# A minibinder against a PIN domain nuclease

The target is a PIN domain nuclease from Bacteroidota, a component of a toxin-antitoxin system. Its binding site is mostly helical, with aromatic and aliphatic side chains lying alongside several lysines and an arginine.

Target sequence: MNYILDTHTLIWFMEGDVFLSTNAKTAREDEQNTKYVSTASLWEIAIKISLGKLLLKKPLEEFLDNLSQTNINILPLKFSHFLRISKLEFIHKDPFDRIIICQSLEENLRIIGKDPNFPAYGVNLFW

Starting sequence of the 64-residue binder: MTFYDPIERRFERENPGFDLSRLTPLEREVADELARQDFEADGDEDMAVAFANLALFTALLRKQ

In silico complex, binder last:
């Protein structure tokens, strides 16, 4: 299966968090699954750390180094994603979630995440 | 809160060295609209600007 992680799920994946569902843990460990993380999630993490709004267990440099050693692929953004989000119904407020939703729709990816707002956009949510 | 400056002027102040003349009017308008939508929804100017800057960086990197 081809998945894209939302930002909280990425952090939980990398930090080994107990908040992951059994399904999310199984998806993480199954090497047959192709997993993506958006550059938008990395941007969100970096900005929130710089603003004092997010604390990781390890420094950001180590977090990114650890990420580079996983089978999680970085999915780049296209301006078409931002154009799509500008036309997207405003169902919930997190713009970084909304751009991930646009990538999910455009690239036909399943989202790994637990936010109950995602299904309203017509995305395939996995948790 | 209001954004009195277009987001592109804020980007230029904070990120000197980018050639903003390469942005199309559509790209500027989308970035401004994204910043406004996000701020109106959450009131977090720093995160709204961060998201709009991501859109501007994405547009500019394809114009090298």
């Amino acid at each position: 299966m081809n998945y894209i992680l939302d930002t909280h799920t990425l952090i939980w994946f990398m930090e080994g968090d107990v908040f992951l569902s059994t399904n999310a843990k199984t998806a993480r460990e199954d090497e047959q699954n192709t997993k993506y993380v958006s550059t938008a999630s990395l941007w969100e993490i970096a900005i929130k750390i710089s603003l004092g709004k997010l604390l990781l267990k390890k420094p950001l440099e180590e977090f990114l180094d650890n990420l580079s050693q996983t089978n999680i692929n970085i999915l780049p953004l296209k301006f078409s994603h931002f154009l799509r989000i500008s036309k997207l119904e405003f169902i919930h407020k997190d713009p970084f979630d909304r751009i991930i939703i646009c990538q999910s729709l455009e690239e036909n990816l399943r989202i790994i995440g637990k936010d109950p707002n995602f299904p309203a956009y017509g995305v395939n949510l996995f948790w | 809160m209001t954004f009195y400056d277009p987001i592109e002027r804020r980007f230029e102040r904070e990120n000197p060295g980018f050639d903003l003349s390469r942005l199309t009017p559509l790209e500027r308008e989308v970035a401004d609209e994204l910043a406004r939508q996000d701020f109106e929804a959450d009131g977090d100017e720093d995160m709204a600007v961060a998201f709009a800057n991501l859109a501007l960086f994405t547009a500019l990197l394809r114009k090298q």

The binder meets the site mainly through helices 2 and 3. Each step makes one mutation in the parent, the best design so far, and compares the two. Every structure and every effect on binding described here comes from computation, not from experiment.

## Step 1: Glu33Arg

Problem: Does predicted binding survive Glu33Arg intact?

Solution: Yes, and it improves. Glu33, in binder helix 2, has no stable target contact, and arginine only grazes target Ser86. Elsewhere, binder Asp38 gains a salt bridge to target Arg98, while binder Ala41 leaves target Lys93. The benefit may therefore be indirect. Glu33Arg is carried forward.

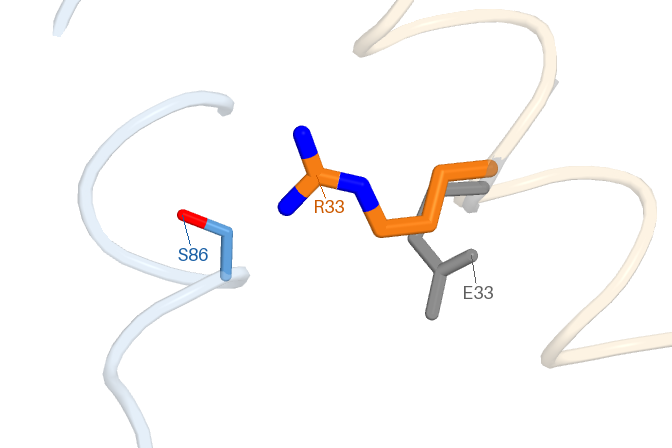
Glu33Arg beside target Ser86, with the old side chain gray, the new one orange and the target blue. Throughout, dashed lines are the polar contacts of just the one model drawn; the text goes by what most predictions agree on, which may be fewer bonds.

## Step 2: Leu54Met

Problem: Is the Leu54Met variant predicted to bind more tightly than the parent?

Solution: No, less tightly. Leu54, in binder helix 3, sits among target Ala40, Trp43, Leu77 and Phe82. Methionine keeps these partners and reaches target Phe96, but the new salt bridge disappears, as does a hydrogen bond from the backbone of binder Ala50 to target Trp43. Those losses may outweigh the extra reach. Leucine stays.

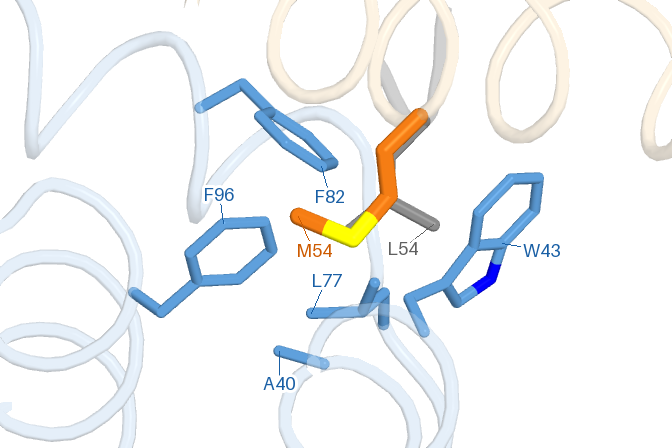
Leu54Met among target Ala40, Trp43, Leu77, Phe82 and Phe96.

## Step 3: Ala55Ser

Problem: Does the Ala55Ser variant outperform the parent at modelled binding?

Solution: No, it underperforms. Both side chains rest against target Phe82 from helix 3, but the variant loses the salt bridge to target Arg98 and the contact between binder Ala59 and target Phe79. A hydroxyl probably suits this aromatic surface poorly. Alanine stays.

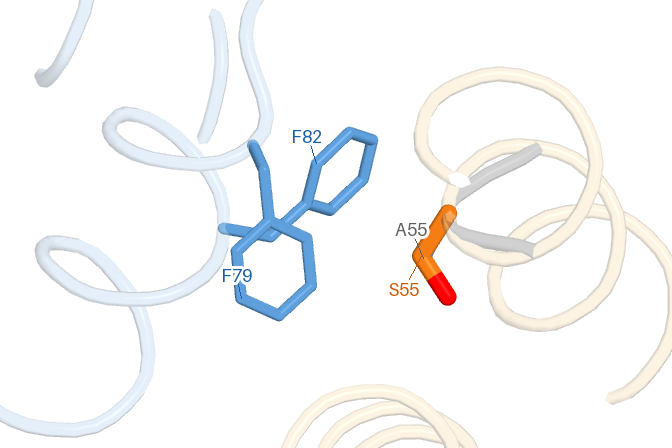
Ala55Ser beside target Phe79 and Phe82.

## Step 4: Leu54Phe

Problem: Is Leu54Phe an upgrade over the parent for predicted binding?

Solution: No, it's a large downgrade. The variant cannot be placed reliably on the target, so its contacts are unknown. A rigid ring may crowd the space that leucine fills between target Trp43, Leu77 and Phe82. The parent is kept.

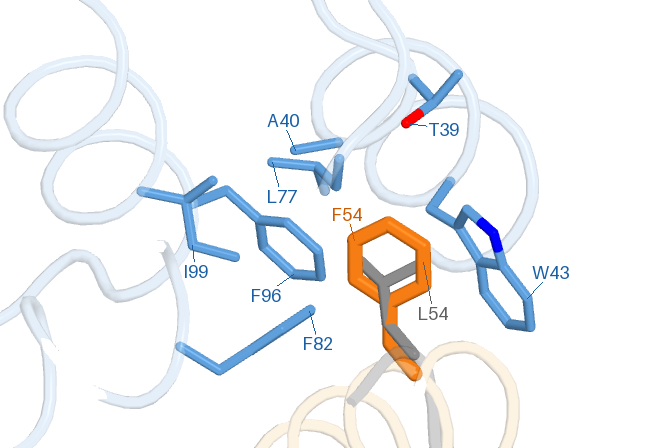
Leu54Phe with target residues including Trp43, Leu77, Phe82 and Phe96.

## Step 5: Arg62Glu

Problem: How does Arg62Glu change computed affinity for the target?

Solution: It probably raises it greatly. Arg62, near the end of binder helix 3, has no lasting target partner. Glutamate lies against target Lys78 and Phe79 and hydrogen-bonds to the Phe79 backbone, while binder Val30 gains target Leu83. A carboxylate can accept a bond from a backbone amide, and the nearby lysine plausibly favors its negative charge. Arg62Glu is carried forward.

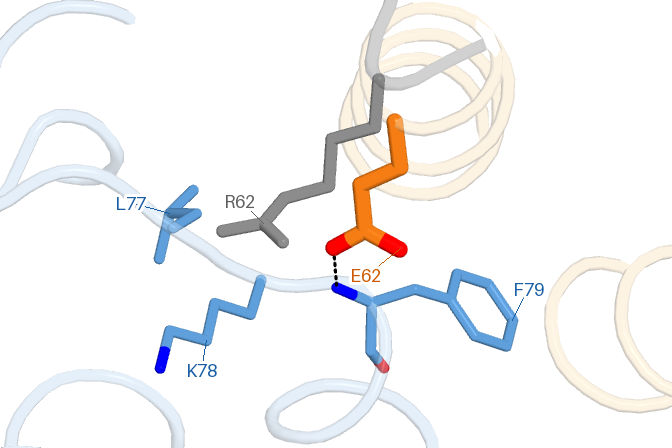
Arg62Glu beside target Leu77, Lys78 and Phe79.

## Step 6: Glu62Ile

Problem: Is predicted binding diminished in the Glu62Ile variant?

Solution: Yes, greatly diminished. Isoleucine gives up the contacts with target Lys78 and Phe79, including the backbone hydrogen bond, and binder Val30 loses target Leu83. This suggests that the position depends on polar chemistry, which a hydrocarbon cannot supply. Glutamate stays.

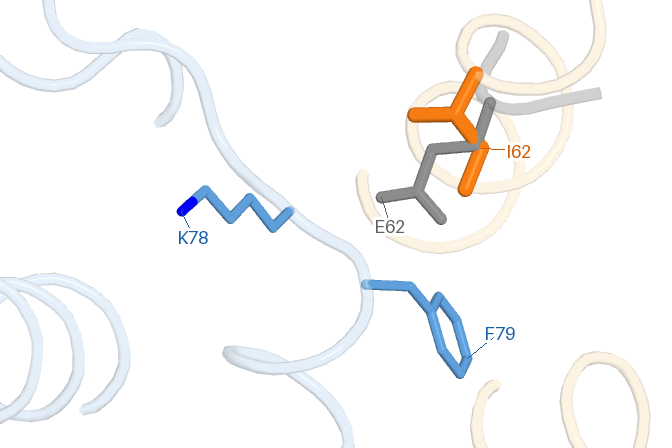
Glu62Ile with target Lys78 and Phe79.

## Step 7: Asn15His

Problem: Is binding expected to survive Asn15His intact?

Solution: Yes, essentially intact. Position 15 lies in a binder loop, where neither asparagine nor histidine holds on to the target, so little effect is unsurprising. The parent keeps asparagine.

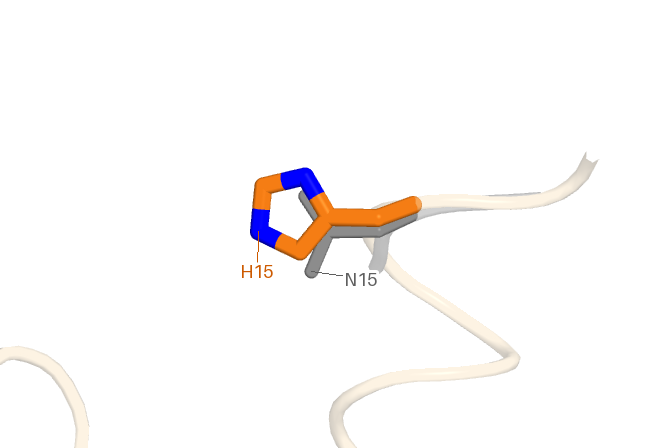
Asn15His, with no target residue near enough to draw.

## Step 8: Leu54Phe

Problem: With binder Glu62 now present, is the Leu54Phe variant predicted to bind more tightly than the parent?

Solution: No, less tightly. This time the ring can be placed, keeping leucine's partners and adding target Thr39 and Phe96. However, binder Ala50 loses its hydrogen bond to target Trp43, and binder Thr58 loses target Leu77. The bulk seems to shift how helix 3 sits, so touching more residues need not mean fitting better. Leucine stays.

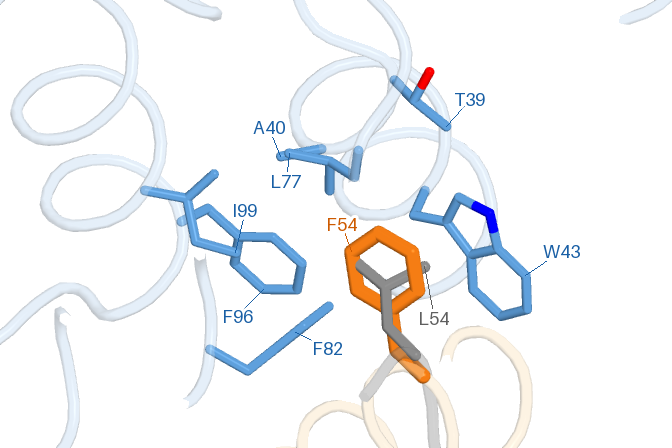
Leu54Phe among target Thr39, Ala40, Trp43, Leu77, Phe82, Phe96 and Ile99.

## Step 9: Thr58Leu

Problem: Does the Thr58Leu variant outperform the parent at computed binding?

Solution: No, it underperforms by a wide margin. Thr58, in binder helix 3, touches target Leu77, Lys78 and Phe82. Leucine loses Lys78, and binder Leu54 parts from target Ala40, although some contacts form elsewhere. The longer side chain may be too large for a close fit here. Threonine stays.

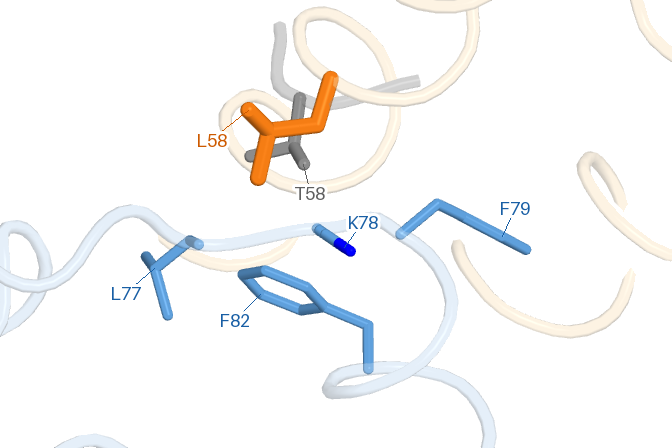
Thr58Leu beside target Leu77, Lys78, Phe79 and Phe82.

## Step 10: Thr58Val

Problem: Is Thr58Val an upgrade over the parent for modelled binding?

Solution: No, it's a sideways move. Valine keeps all of threonine's partners and adds target Phe79. Both residues are small and branched at the beta carbon, so shape appears to matter more than the hydroxyl. The parent keeps threonine.

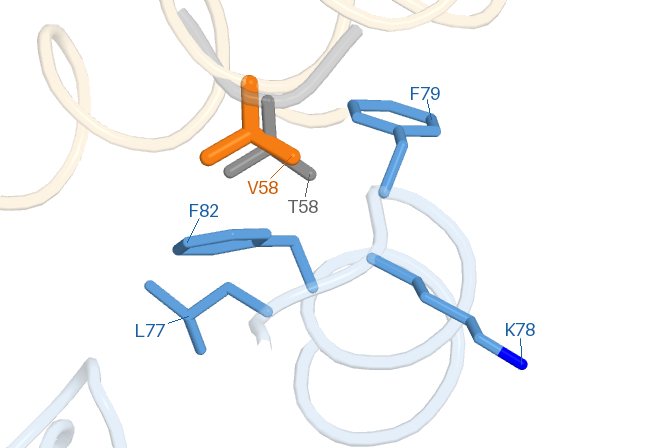
Thr58Val beside target Leu77, Lys78, Phe79 and Phe82.

## Step 11: Leu54Met

Problem: How does Leu54Met change predicted affinity now that the parent carries Glu62?

Solution: It probably leaves it unchanged. Methionine again adds target Phe96 and costs binder Ala50 its hydrogen bond. Unlike in step 2, no salt bridge is lost, and binder Met47 also reaches target Lys53, which may explain the milder result. A mutation's effect can depend on its parent. Leucine stays.

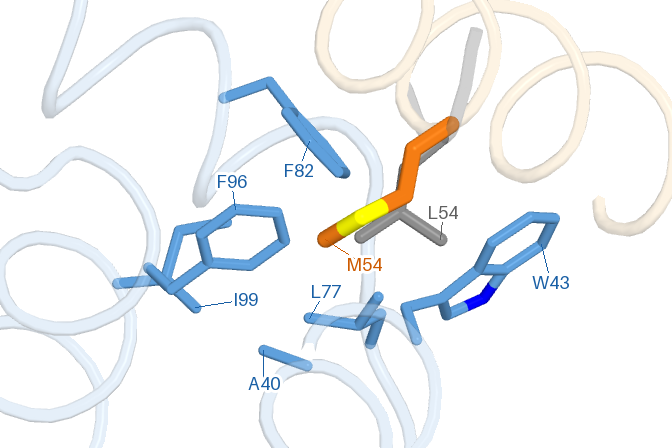
Leu54Met among target Ala40, Trp43, Leu77, Phe82, Phe96 and Ile99.

## Step 12: Ala55Met

Problem: Is modelled binding diminished in the Ala55Met variant?

Solution: Yes, diminished. Methionine still meets target Phe82, but binder Val30 loses that ring and binder Phe51 loses target Ile85. The long side chain may displace its neighbors. Together with the serine result, this suggests a place for something both small and nonpolar. Alanine stays.

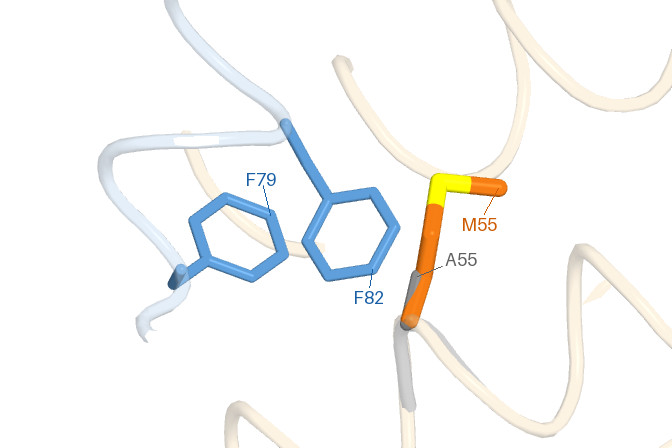
Ala55Met beside target Phe82.

## Step 13: Ala50Ile

Problem: Does computed binding survive Ala50Ile intact?

Solution: No, it weakens sharply. In helix 3, isoleucine keeps alanine's contact with target Ile47 but loses the backbone hydrogen bond to target Trp43. Binder Asp46, Met47 and Phe51 also lose target Leu51, Lys48 and Phe96, respectively. Such widespread losses suggest that the added bulk props the helix away from the surface. Alanine stays.

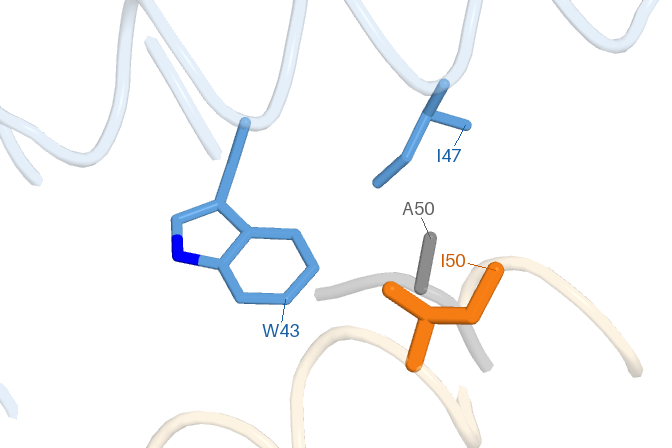
Ala50Ile beside target Trp43 and Ile47.

## Step 14: Val30Lys

Problem: Is the Val30Lys variant expected to bind more tightly than the parent?

Solution: No, far less tightly. Val30, in binder helix 2, nestles against target Phe79, Phe82 and Leu83. Lysine loses Phe82, and binder Leu34 loses target Ser86. Bringing a charge onto this oily patch is probably costly, and a new backbone hydrogen bond from binder Ala41 to target Lys93 does not compensate. Valine stays.

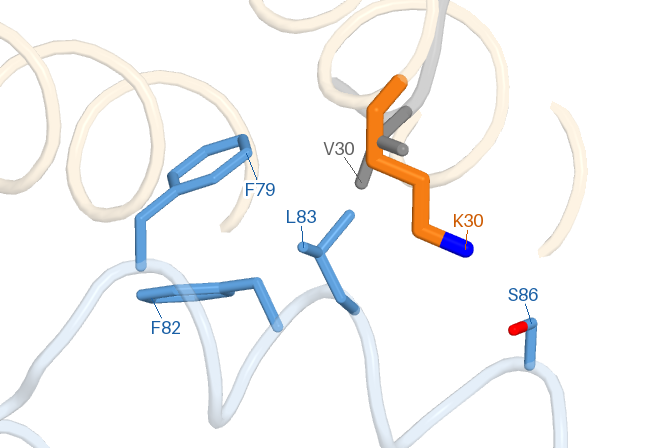
Val30Lys with target Phe79, Phe82, Leu83 and Ser86.

## Step 15: Ala59Ser

Problem: Does the Ala59Ser variant outperform the parent at predicted binding?

Solution: No, they perform alike. Ala59, in binder helix 3, leans on target Phe79. Serine only brushes that ring, but binder Leu26 now reaches it, perhaps making up the difference. The parent keeps alanine.

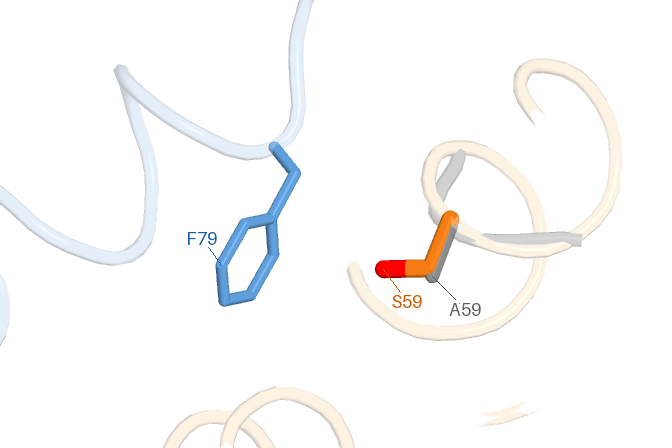
Ala59Ser beside target Phe79.

## Step 16: Phe51Ile

Problem: Is Phe51Ile an upgrade over the parent for computed binding?

Solution: No, it's a downgrade. From binder helix 3, Phe51 spans target Phe82, Ile85, Pro95, Phe96 and Ile99. Isoleucine retains only Phe82 and Pro95, and binder Ala50 loses its hydrogen bond. Though hydrophobic, isoleucine seems too small to fill this pocket. Phenylalanine stays.

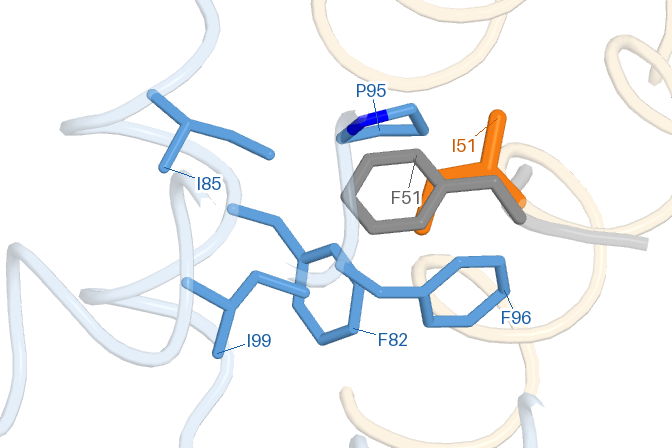
Phe51Ile among target Phe82, Ile85, Pro95, Phe96 and Ile99.

## Step 17: Asn53Ile

Problem: How does Asn53Ile change modelled affinity for the target?

Solution: It probably raises it. Asn53, in binder helix 3, only skims target Trp43, and isoleucine has no stable target contact, so direct contacts do not explain the gain. Elsewhere, binder Gln37 meets target Phe90 and hydrogen-bonds to the backbone of target Ser86, and binder Met47 gains target Leu51. Binder Ala50 loses its hydrogen bond, and binder Leu54 loses target Ala40. Isoleucine generally suits a helix better than asparagine does, which may help. Asn53Ile is carried forward.

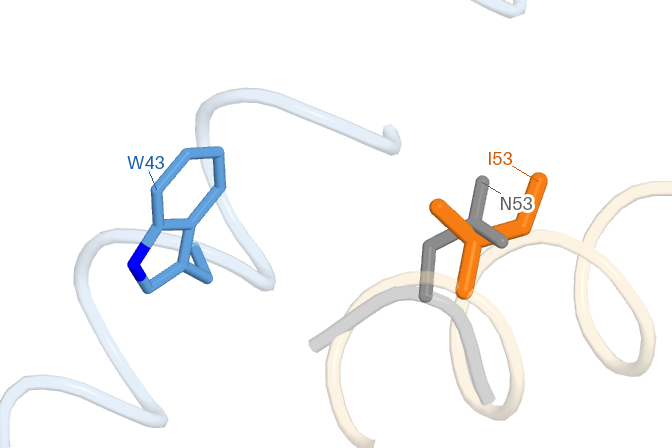
Asn53Ile near target Trp43.

## Step 18: Glu62Arg

Problem: Is predicted binding diminished in the Glu62Arg variant?

Solution: Yes, greatly diminished. Restoring arginine removes the contact with target Phe79 and the bond to its backbone. Binder Val30 also loses target Leu83, and binder Leu34 loses target Ile85 and Ser86. The hydrogen bond from binder Ala50 returns without rescuing the variant. The result mirrors step 5, and glutamate stays.

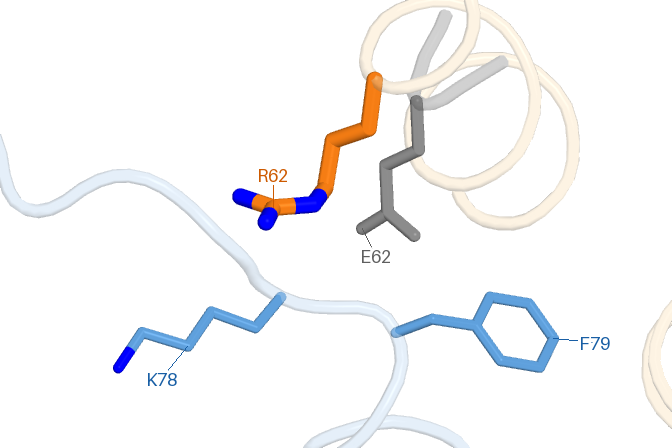
Glu62Arg with target Lys78 and Phe79.

## The design with Glu33Arg, Asn53Ile and Arg62Glu

The best design of the series carries these three mutations. It is predicted to bind far better than the start, and its interface is modelled with confidence.

Final sequence: MTFYDPIERRFERENPGFDLSRLTPLEREVADRLARQDFEADGDEDMAVAFAILALFTALLEKQ

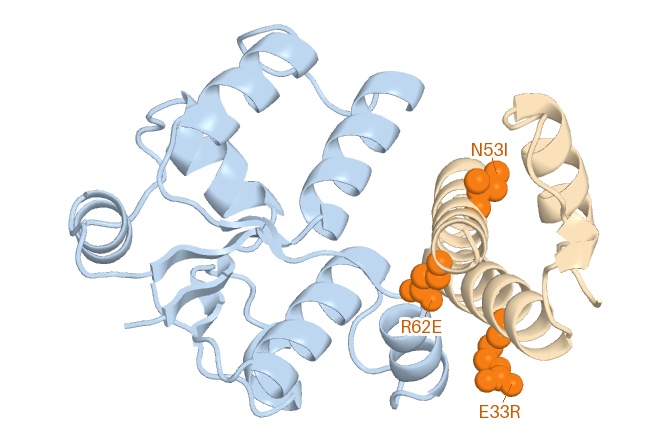
The whole final complex, with the target pale blue, the binder pale orange and binder Arg33, Ile53 and Glu62 as orange spheres.

## What this target wants from a binder

The predictions favor a closely fitted hydrophobic face around target Phe82. On the binder, that means an aromatic ring at position 51, a compact nonpolar residue such as valine at 30, and leucine at 54, where methionine matches it in only one of two parents. Alanine is preferred at 50 and 55, and a small beta-branched residue, threonine or valine, at 58.

Beside this face, the predictions strongly favor glutamate at binder position 62, bonded to the backbone of target Phe79. Binder Arg33 and Ile53 are also favored, for less clear reasons, while positions 15 and 59 tolerate the mutations tried.

The binder changes to avoid, according to the predictions, are extra bulk at 50, 55 or 58, a ring at 54, a hydroxyl at 55, lysine at 30, a smaller side chain at 51, and a hydrophobic or positive residue at 62.